# Mutating a minibinder against glutathione peroxidase

The target was glutathione peroxidase from Gammaproteobacteria.

Target sequence: MKKYVWLGLLMAFSSMVHAKDCPAYFDYDLPKLHSNDTVNLCETAKDKVLLVVNTASHCGFTRQFGGLEKLHEQYEDKGLVVIGFASNDFDQEAKTEQEAARICKENFGVSFTMVAPSYVTGPRANPIFMEINKQSQAPDWNFNKYIIDADGHVLEHFPSAVEPDDASLVEAIESLVKKD

Starting minibinder: NKERRRLLRLLRKRIKLQKKNIKKAKKEGISEGDLQKMIENFLKNNMEVEKFKSPDMQKLLKKLYEEFKKEKPKNEEEWKKLFKKLFKIIDKF

Modelled complex:
């Protein structure tokens, strides 16, 4: 009987110590844009290639949302996860999550995961960008793109003006995803 | 040493890519004020890159930043002049 009381403590301790089989910085419940739902990259990006983009709804590069959606549609079944991080770090995000979501969905047909606005630069950056910024470099503007492998290594960085259909970006994705 | 030369090549590559990025952003109608913010942020951000934290790399990055602050380019000719100077500073370092 006393032996099984200690087993209960071990189960609670085991639950607290249980780590997902993924990079530590992936293991955060991130709020989705204009939603009560969350996304955790340990779950959604397991054994997949990530394309991470910092975004803003009123930026001169917002037409890239459509190109990012095309990448999502083309490579989702081949192991690519496209994820957008809305931010106001460069003063070009919508004032409300509702308007940011409407712009993404209605104007550009975005169906890939969008995270609710957070910092992507500086000491208050969200946990994903804290690690991206250490391994690579912080975004200097909206629509910087980062390719991350399943082990959490930031492999490539593309600045704002590199379009989603740019050969260098598409070739980097092709080299990492499953072939038909 | 070999690591120093590797990091200089990496920084040079990043600046070459940023030159292309600025040129394309200008053609897409990004304002001169925003282009200046983009390059300033780029230079400051590279000072925070872990592999560039050595004293030599920090000295170089500070020189590049001071050159940007001096030039503050506002047109295509001034942008070309800035990047020419940045590459010269790297190549002589």
């Amino acid at each position: 009987m006393k032996k099984y009381v200690w087993l209960g403590l071990l189960m609670a301790f085991s639950s607290m110590v249980h780590a997902k089989d993924c990079p530590a910085y992936f293991d955060y419940d991130l709020p989705k844009l204009h939603s009560n739902d969350t996304v955790n990259l340990c779950e959604t990006a397991k054994d997949k290639v990530l394309l991470v983009v910092n975004t803003a709804s009123h930026c001169g590069f917002t037409r890239q949302f459509g190109g990012l959606e095309k990448l999502h549609e083309q490579y989702e079944d081949k192991g690519l996860v496209v994820i957008g991080f809305a931010s106001n770090d460069f003063d070009q995000e919508a004032k409300t999550e509702q308007e940011a979501a409407r712009i993404c969905k209605e104007n550009f047909g975005v169906s890939f995961t969008m995270v609710a606005p957070s910092y992507v630069t500086g000491p208050r950056a969200n946990p994903i960008f804290m690690e991206i910024n250490k391994q690579s470099q912080a975004p200097d503007w909206n629509f910087n793109k980062y390719i991350i492998d399943a082990d959490g290594h930031v492999l490539e960085h593309f600045p704002s003006a590199v379009e989603p259909d740019d050969a260098s970006l598409v070739e980097a994705i092709e080299s990492l995803v499953k072939k038909d | 040493n070999k690591e120093r030369r590797r990091l200089l090549r990496l920084l040079r590559k990043r600046i070459k890519l940023q030159k292309k990025n600025i040129k394309k952003a200008k053609k897409e109608g990004i304002s001169e004020g925003d282009l200046q913010k983009m390059i300033e942020n780029f230079l400051k951000n590279n000072m925070e890159v872990e592999k560039f934290k050595s004293p030599d790399m920090q000295k170089l990055l500070k020189k590049l930043y001071e050159e940007f602050k001096k030039e503050k380019p506002k047109n295509e000719e001034e942008w070309k002049k800035l990047f020419k100077k940045l590459f010269k500073i790297i190549d002589k370092f």

Every structure described here, and every gain, loss or tie, was computed rather than measured.

## Step 1: D34F

Binder D34, in helix 2, rested against target W141 and was changed to phenylalanine. The variant came out far behind the starting design in the prediction. It could not be placed reliably on the target, so contacts offered no explanation. A large nonpolar ring may have been a poor substitute for a short, charged side chain here.

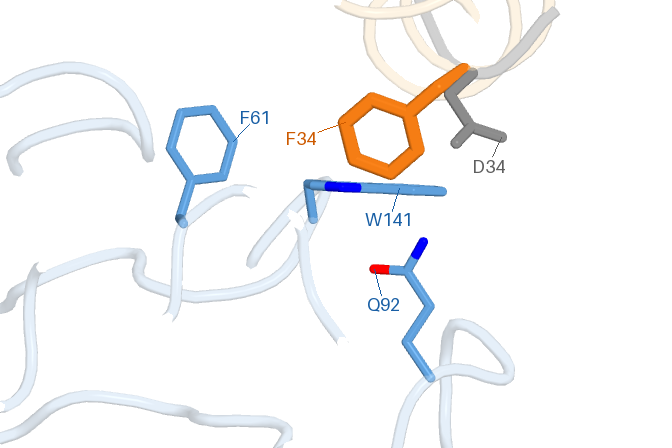
D34F laid onto the earlier design's pose, with the old side chain gray, the new one orange, and target F61, Q92 and W141 blue. Dashes in these pictures mark polar contacts in a single prediction; only those that persist from model to model count as bonds in the text.

## Step 2: N41Y

Tyrosine replaced binder N41, a helix 2 residue that lay against target D140 and hydrogen-bonded to its backbone. The mutation was computed to be unfavorable. The ring touched target F90, D140 and W141, but the hydrogen bond was gone. Broader packing apparently did not make up for a well-placed amide.

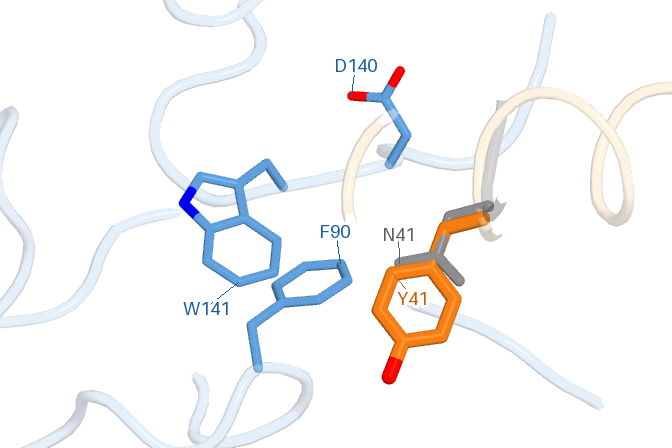
N41Y beside target F90, D140 and W141.

## Step 3: M38H

Binder M38, which met target W141 from helix 2, became histidine. The prediction put this variant far behind. H38 touched target F61 and W141 and hydrogen-bonded to the latter, so lost contacts did not explain the result. Possibly a rigid, polar ring fitted less well than flexible, nonpolar methionine.

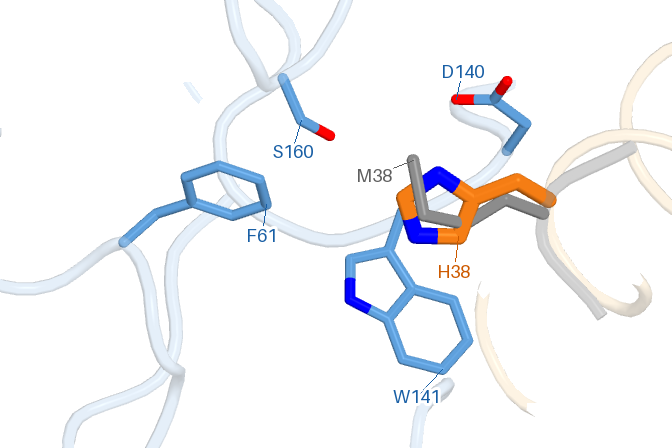
M38H with target F61, D140, W141 and S160.

## Step 4: E50Q

Glutamine replaced E50, a binder loop residue with no persistent target contact. The variant came out about level in the prediction, and the starting design remained the current lead. Q50 did not engage the target either, which was probably why removing the charge mattered little.

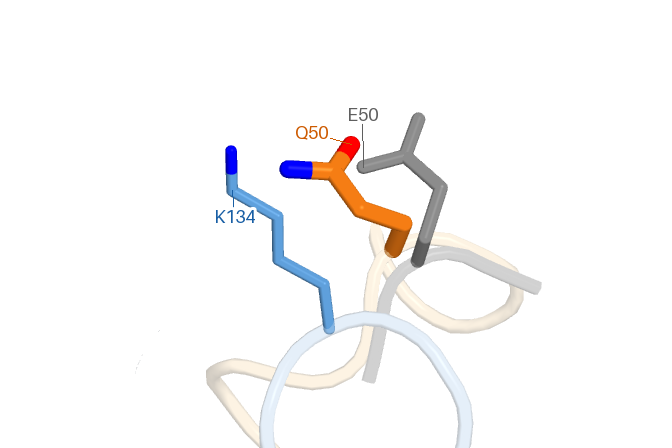
E50Q shown with target K134.

## Step 5: M38Q

Binder M38, the helix 2 neighbor of target W141, was changed to glutamine. This was computed to be unfavorable, though less so than histidine. Q38 still lay against the tryptophan. Glutamine roughly preserved methionine's length and flexibility, suggesting that the cost came from placing a polar amide against an aromatic surface.

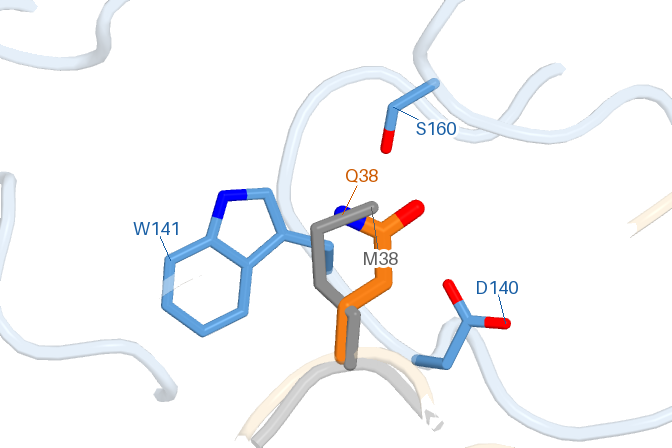
M38Q near target D140, W141 and S160.

## Step 6: M38W

Tryptophan next took the place of binder M38 beside target W141. The variant fell far behind in the prediction, and no dependable bound arrangement emerged. The bulky ring may have been too large for the space. Taken together, the substitutions here suggested a need for both flexibility and nonpolar character.

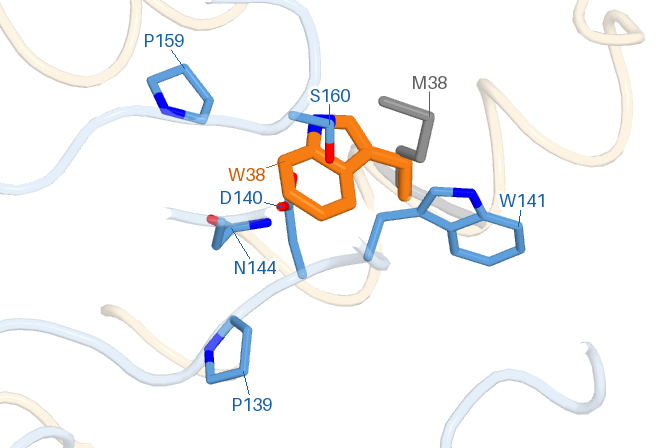
M38W laid onto the earlier design's pose, with target P139, D140, W141, N144, P159 and S160.

## Step 7: N21L

In helix 1, binder N21 touched target P159 and hydrogen-bonded to the backbone of target A161. Its replacement by leucine was computed to be strongly unfavorable. The binder's placement became uncertain. Leucine, similar in size but lacking a side-chain amide, probably removed a polar anchor that had helped position the helix.

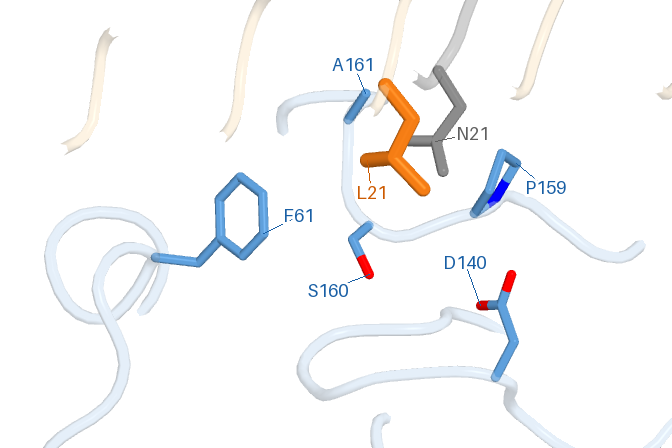
N21L with target F61, D140, P159, S160 and A161.

## Step 8: F42D

Binder F42, in helix 2, leaned on target D140 and was mutated to aspartate. The design came out far behind in the prediction. D42 stayed against target D140, bringing negative charges close together. Repulsion and the loss of the ring likely outweighed a new hydrogen bond between binder D34 and target Q92.

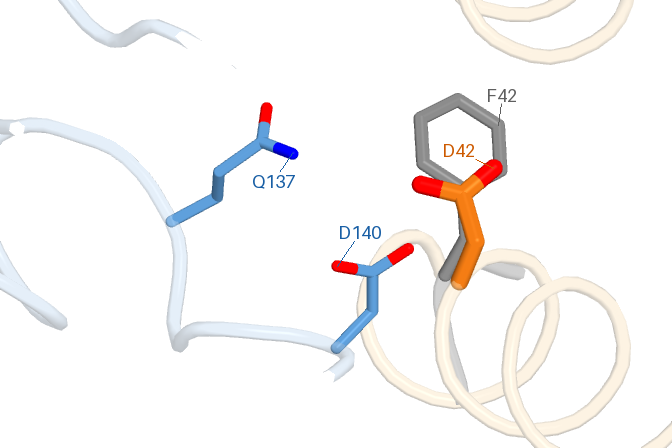
F42D alongside target Q137 and D140.

## Step 9: K24R

Arginine replaced binder K24, a helix 1 residue that touched target A161 and hydrogen-bonded to its backbone. The computed effect was roughly neutral, so the starting design was kept. R24 still touched A161 but exchanged the hydrogen bond for a salt bridge with target D166. The gain and loss may have canceled out.

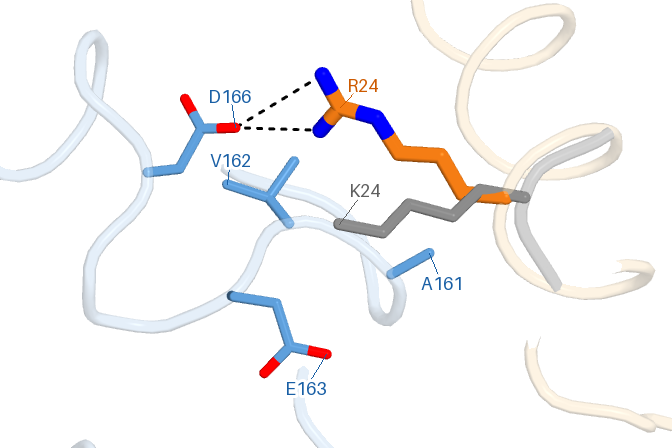
K24R with target A161, V162, E163 and D166.

## Step 10: V49H

Binder V49, in a loop, only grazed target S136 and was changed to histidine. The variant came out ahead in the prediction and became the current lead.

H49 hydrogen-bonded to the backbone of target N133, K134 and S136, where a helix gave way to a loop. Helix ends often expose unpaired backbone groups, and histidine probably supplied a partner that valine could not. Elsewhere, binder D34 gained a hydrogen bond to target Q92, while binder N45 lost its packing against target A138.

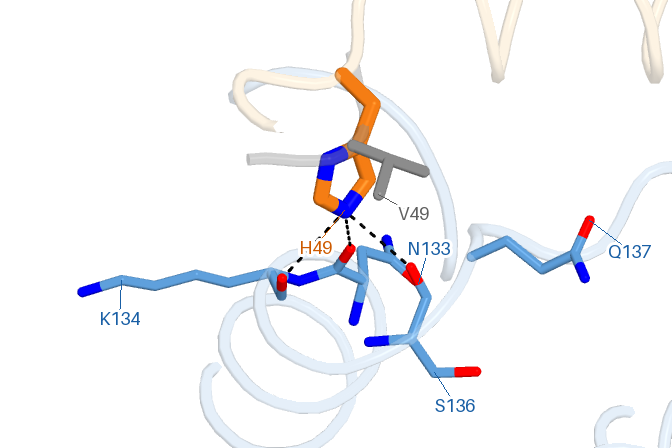
V49H beside target N133, K134, S136 and Q137.

## Step 11: E28Y

With V49H carried forward, tyrosine replaced binder E28. This helix 1 glutamate had formed a salt bridge with target R63 while sitting near the like-charged target E163. The mutation was computed to be highly unfavorable. No trustworthy placement was found, leaving the cause uncertain, although losing the charge that paired with R63 was a plausible one.

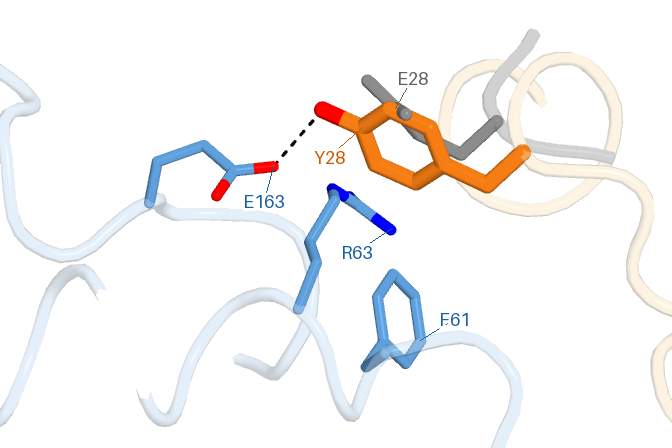
E28Y with target F61, R63 and E163.

## Step 12: K20Y

Binder K20, in helix 1, had no lasting contact with the target and was mutated to tyrosine. The change was computed to be favorable, making K20Y/V49H the current lead.

Y20 lay against target V162 and hydrogen-bonded to target D166. Binder L17 also came into contact with target P159, while the bond between binder D34 and target Q92 disappeared. Tyrosine seemed to suit this mixed patch, offering a ring to the valine and a hydroxyl to the aspartate from a previously unused position.

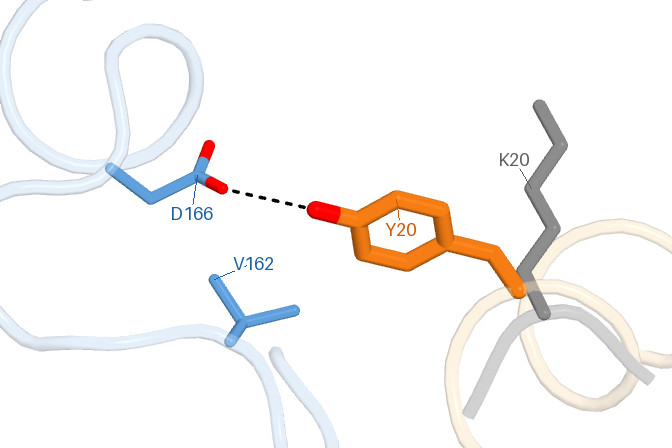
K20Y next to target V162 and D166.

## Step 13: D34H

In the K20Y/V49H design, binder D34 still rested on target W141 and was changed to histidine. The variant came out behind the current lead in the prediction. H34 kept the same contact, so the loss had no obvious structural cause. Along with D34F, it hinted that small size or negative charge suited this position better than a ring.

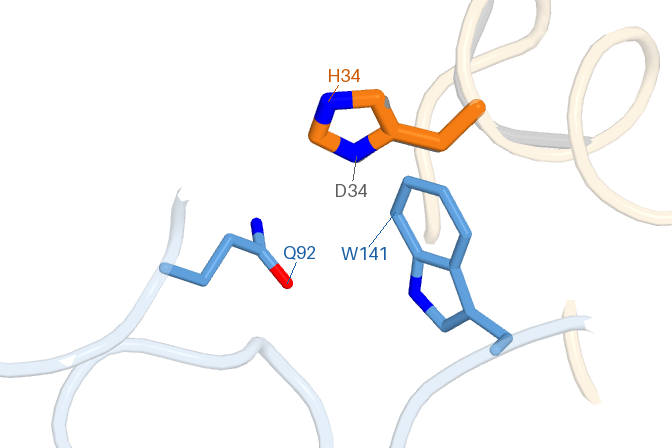
D34H near target Q92 and W141.

## Step 14: F42Y

Binder F42, lying against target D140, became tyrosine. Adding this hydroxyl was computed to be unfavorable. Y42 still touched D140, binder K24 gained contact with target E163, and binder D34 hydrogen-bonded to target Q92. These contacts did not account for the decline, though the hydroxyl may have been partly shielded from water without gaining a target partner.

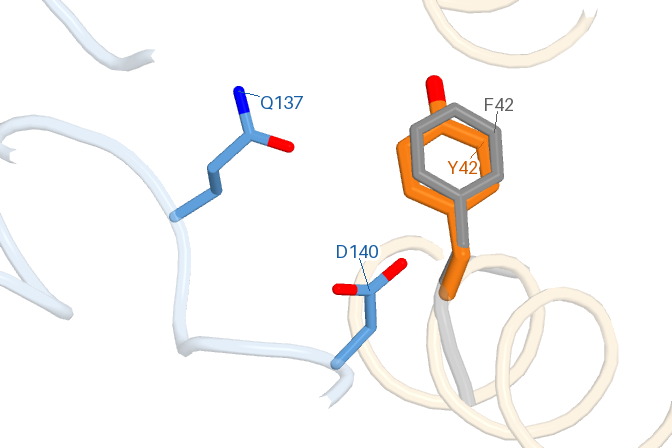
F42Y with target Q137 and D140.

## Step 15: N21E

Glutamate replaced binder N21, which in the current lead touched target P159 and hydrogen-bonded to the backbone of target S160 and A161. In the prediction, the variant landed far behind.

E21 bonded to the same backbone stretch and pressed against P159, S160 and A161. Binder K24 gained a salt bridge with target D166, and binder D34 a hydrogen bond to target Q92. However, binder L17 lost target P159, and binder Y20 lost target V162 and D166. Accommodating a longer, charged side chain probably disturbed its neighbors along helix 1.

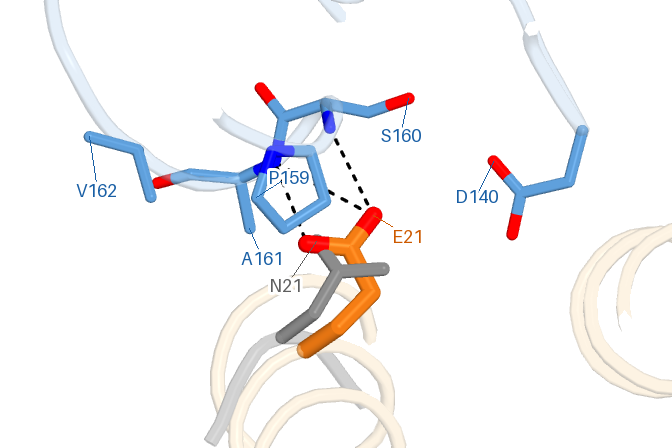
N21E among target D140, P159, S160, A161 and V162.

## Step 16: K24F

Binder K24, which now simply rested against target A161, was mutated to phenylalanine. The prediction showed essentially no change, and lysine was retained. F24 only brushed A161. Since arginine had also been tolerated, this position seemed to contribute little.

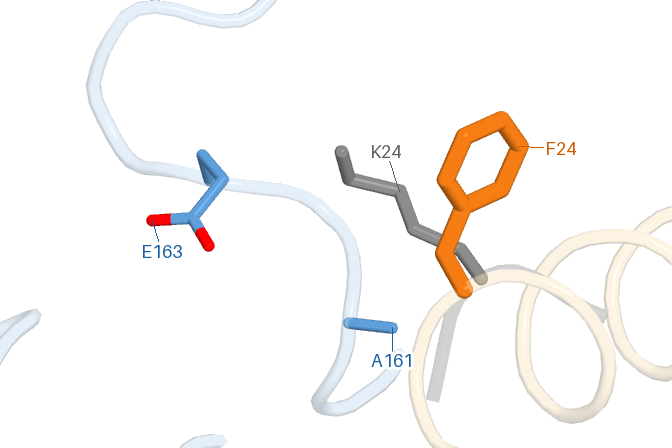
K24F shown with target A161 and E163.

## Step 17: E28L

Leucine replaced binder E28, which was paired with target R63 and close to target E163. The design came out far behind in the prediction. L28 touched target F61, and binder R14 gained a hydrogen bond to target Q137, but the salt bridge was gone. As with E28Y, the pairing with R63 appeared to matter more than any relief from repulsion by E163.

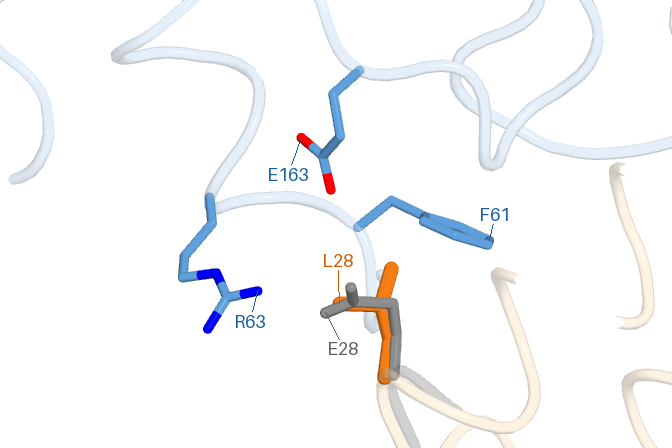
E28L beside target F61, R63 and E163.

## Step 18: R14E

Binder R14, in helix 1, lay along target Q137 and hydrogen-bonded to the backbone of target S136. Reversing its charge with glutamate was computed to be strongly unfavorable.

E14 hydrogen-bonded to Q137 instead. Binder K51 picked up a bond to the S136 backbone, while binder N21 lost its bond to target S160. Glutamate probably could not replace arginine's reach and hydrogen-bond donors, and its charge may also have been unsuitable.

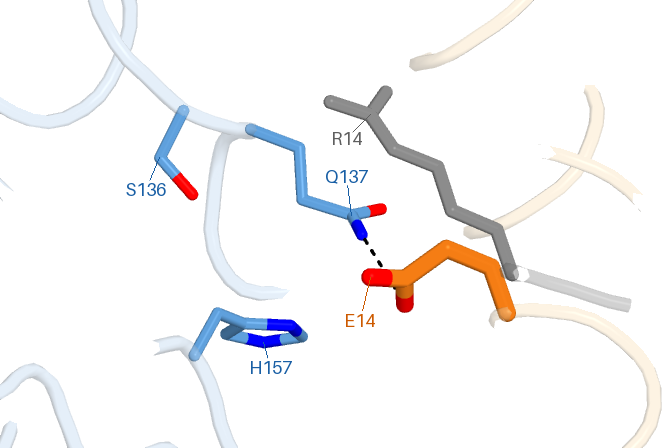
R14E with target S136, Q137 and H157.

## The resulting design: K20Y/V49H

The best design overall carried K20Y/V49H. It came out far ahead of the starting minibinder in the prediction, and its interface was modeled with confidence.

Final sequence: NKERRRLLRLLRKRIKLQKYNIKKAKKEGISEGDLQKMIENFLKNNMEHEKFKSPDMQKLLKKLYEEFKKEKPKNEEEWKKLFKKLFKIIDKF

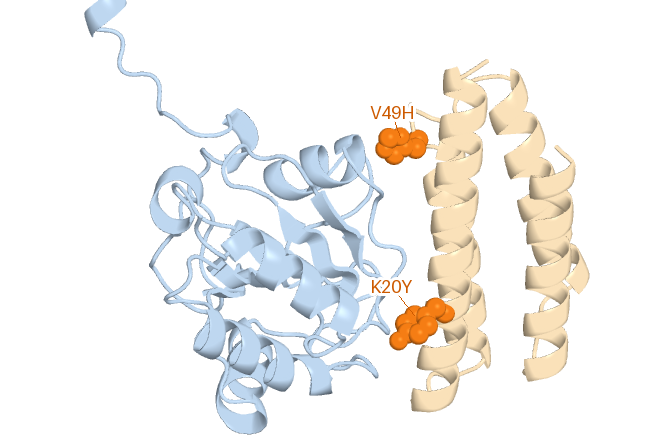
The whole final complex, with the target pale blue, the binder pale orange, and the side chains changed by K20Y/V49H as orange spheres.

## What the predictions favored

The predictions favored extending the interface from little-used positions while preserving its core. Binder Y20 offered a ring and hydroxyl to target V162 and D166, and binder H49 offered a polar ring to the target backbone at N133, K134 and S136.

Among the binder's polar anchors, the preferred residues were a long, positive R14 by target S136 and Q137, a negative E28 opposite target R63, and short, neutral amides at N21 and N41 for bonding to the target backbone. For packing, the predictions favored flexible, nonpolar M38 and small, acidic D34 against target W141, and the unsubstituted ring of F42 against target D140. Binder L17, Q18, A25, I30, K37 and N45 also made contacts, but their preferences went untested. Binder positions 24 and 50 tolerated the mutations tried.

The predictions argued against rings at binder positions 34, 38 and 41, polar replacements at 38 and 42, acids at 14, 21 and 42, and trading the polar anchors at 21 and 28 for hydrophobic bulk. Extra contacts did not help when they came at the cost of an existing anchor.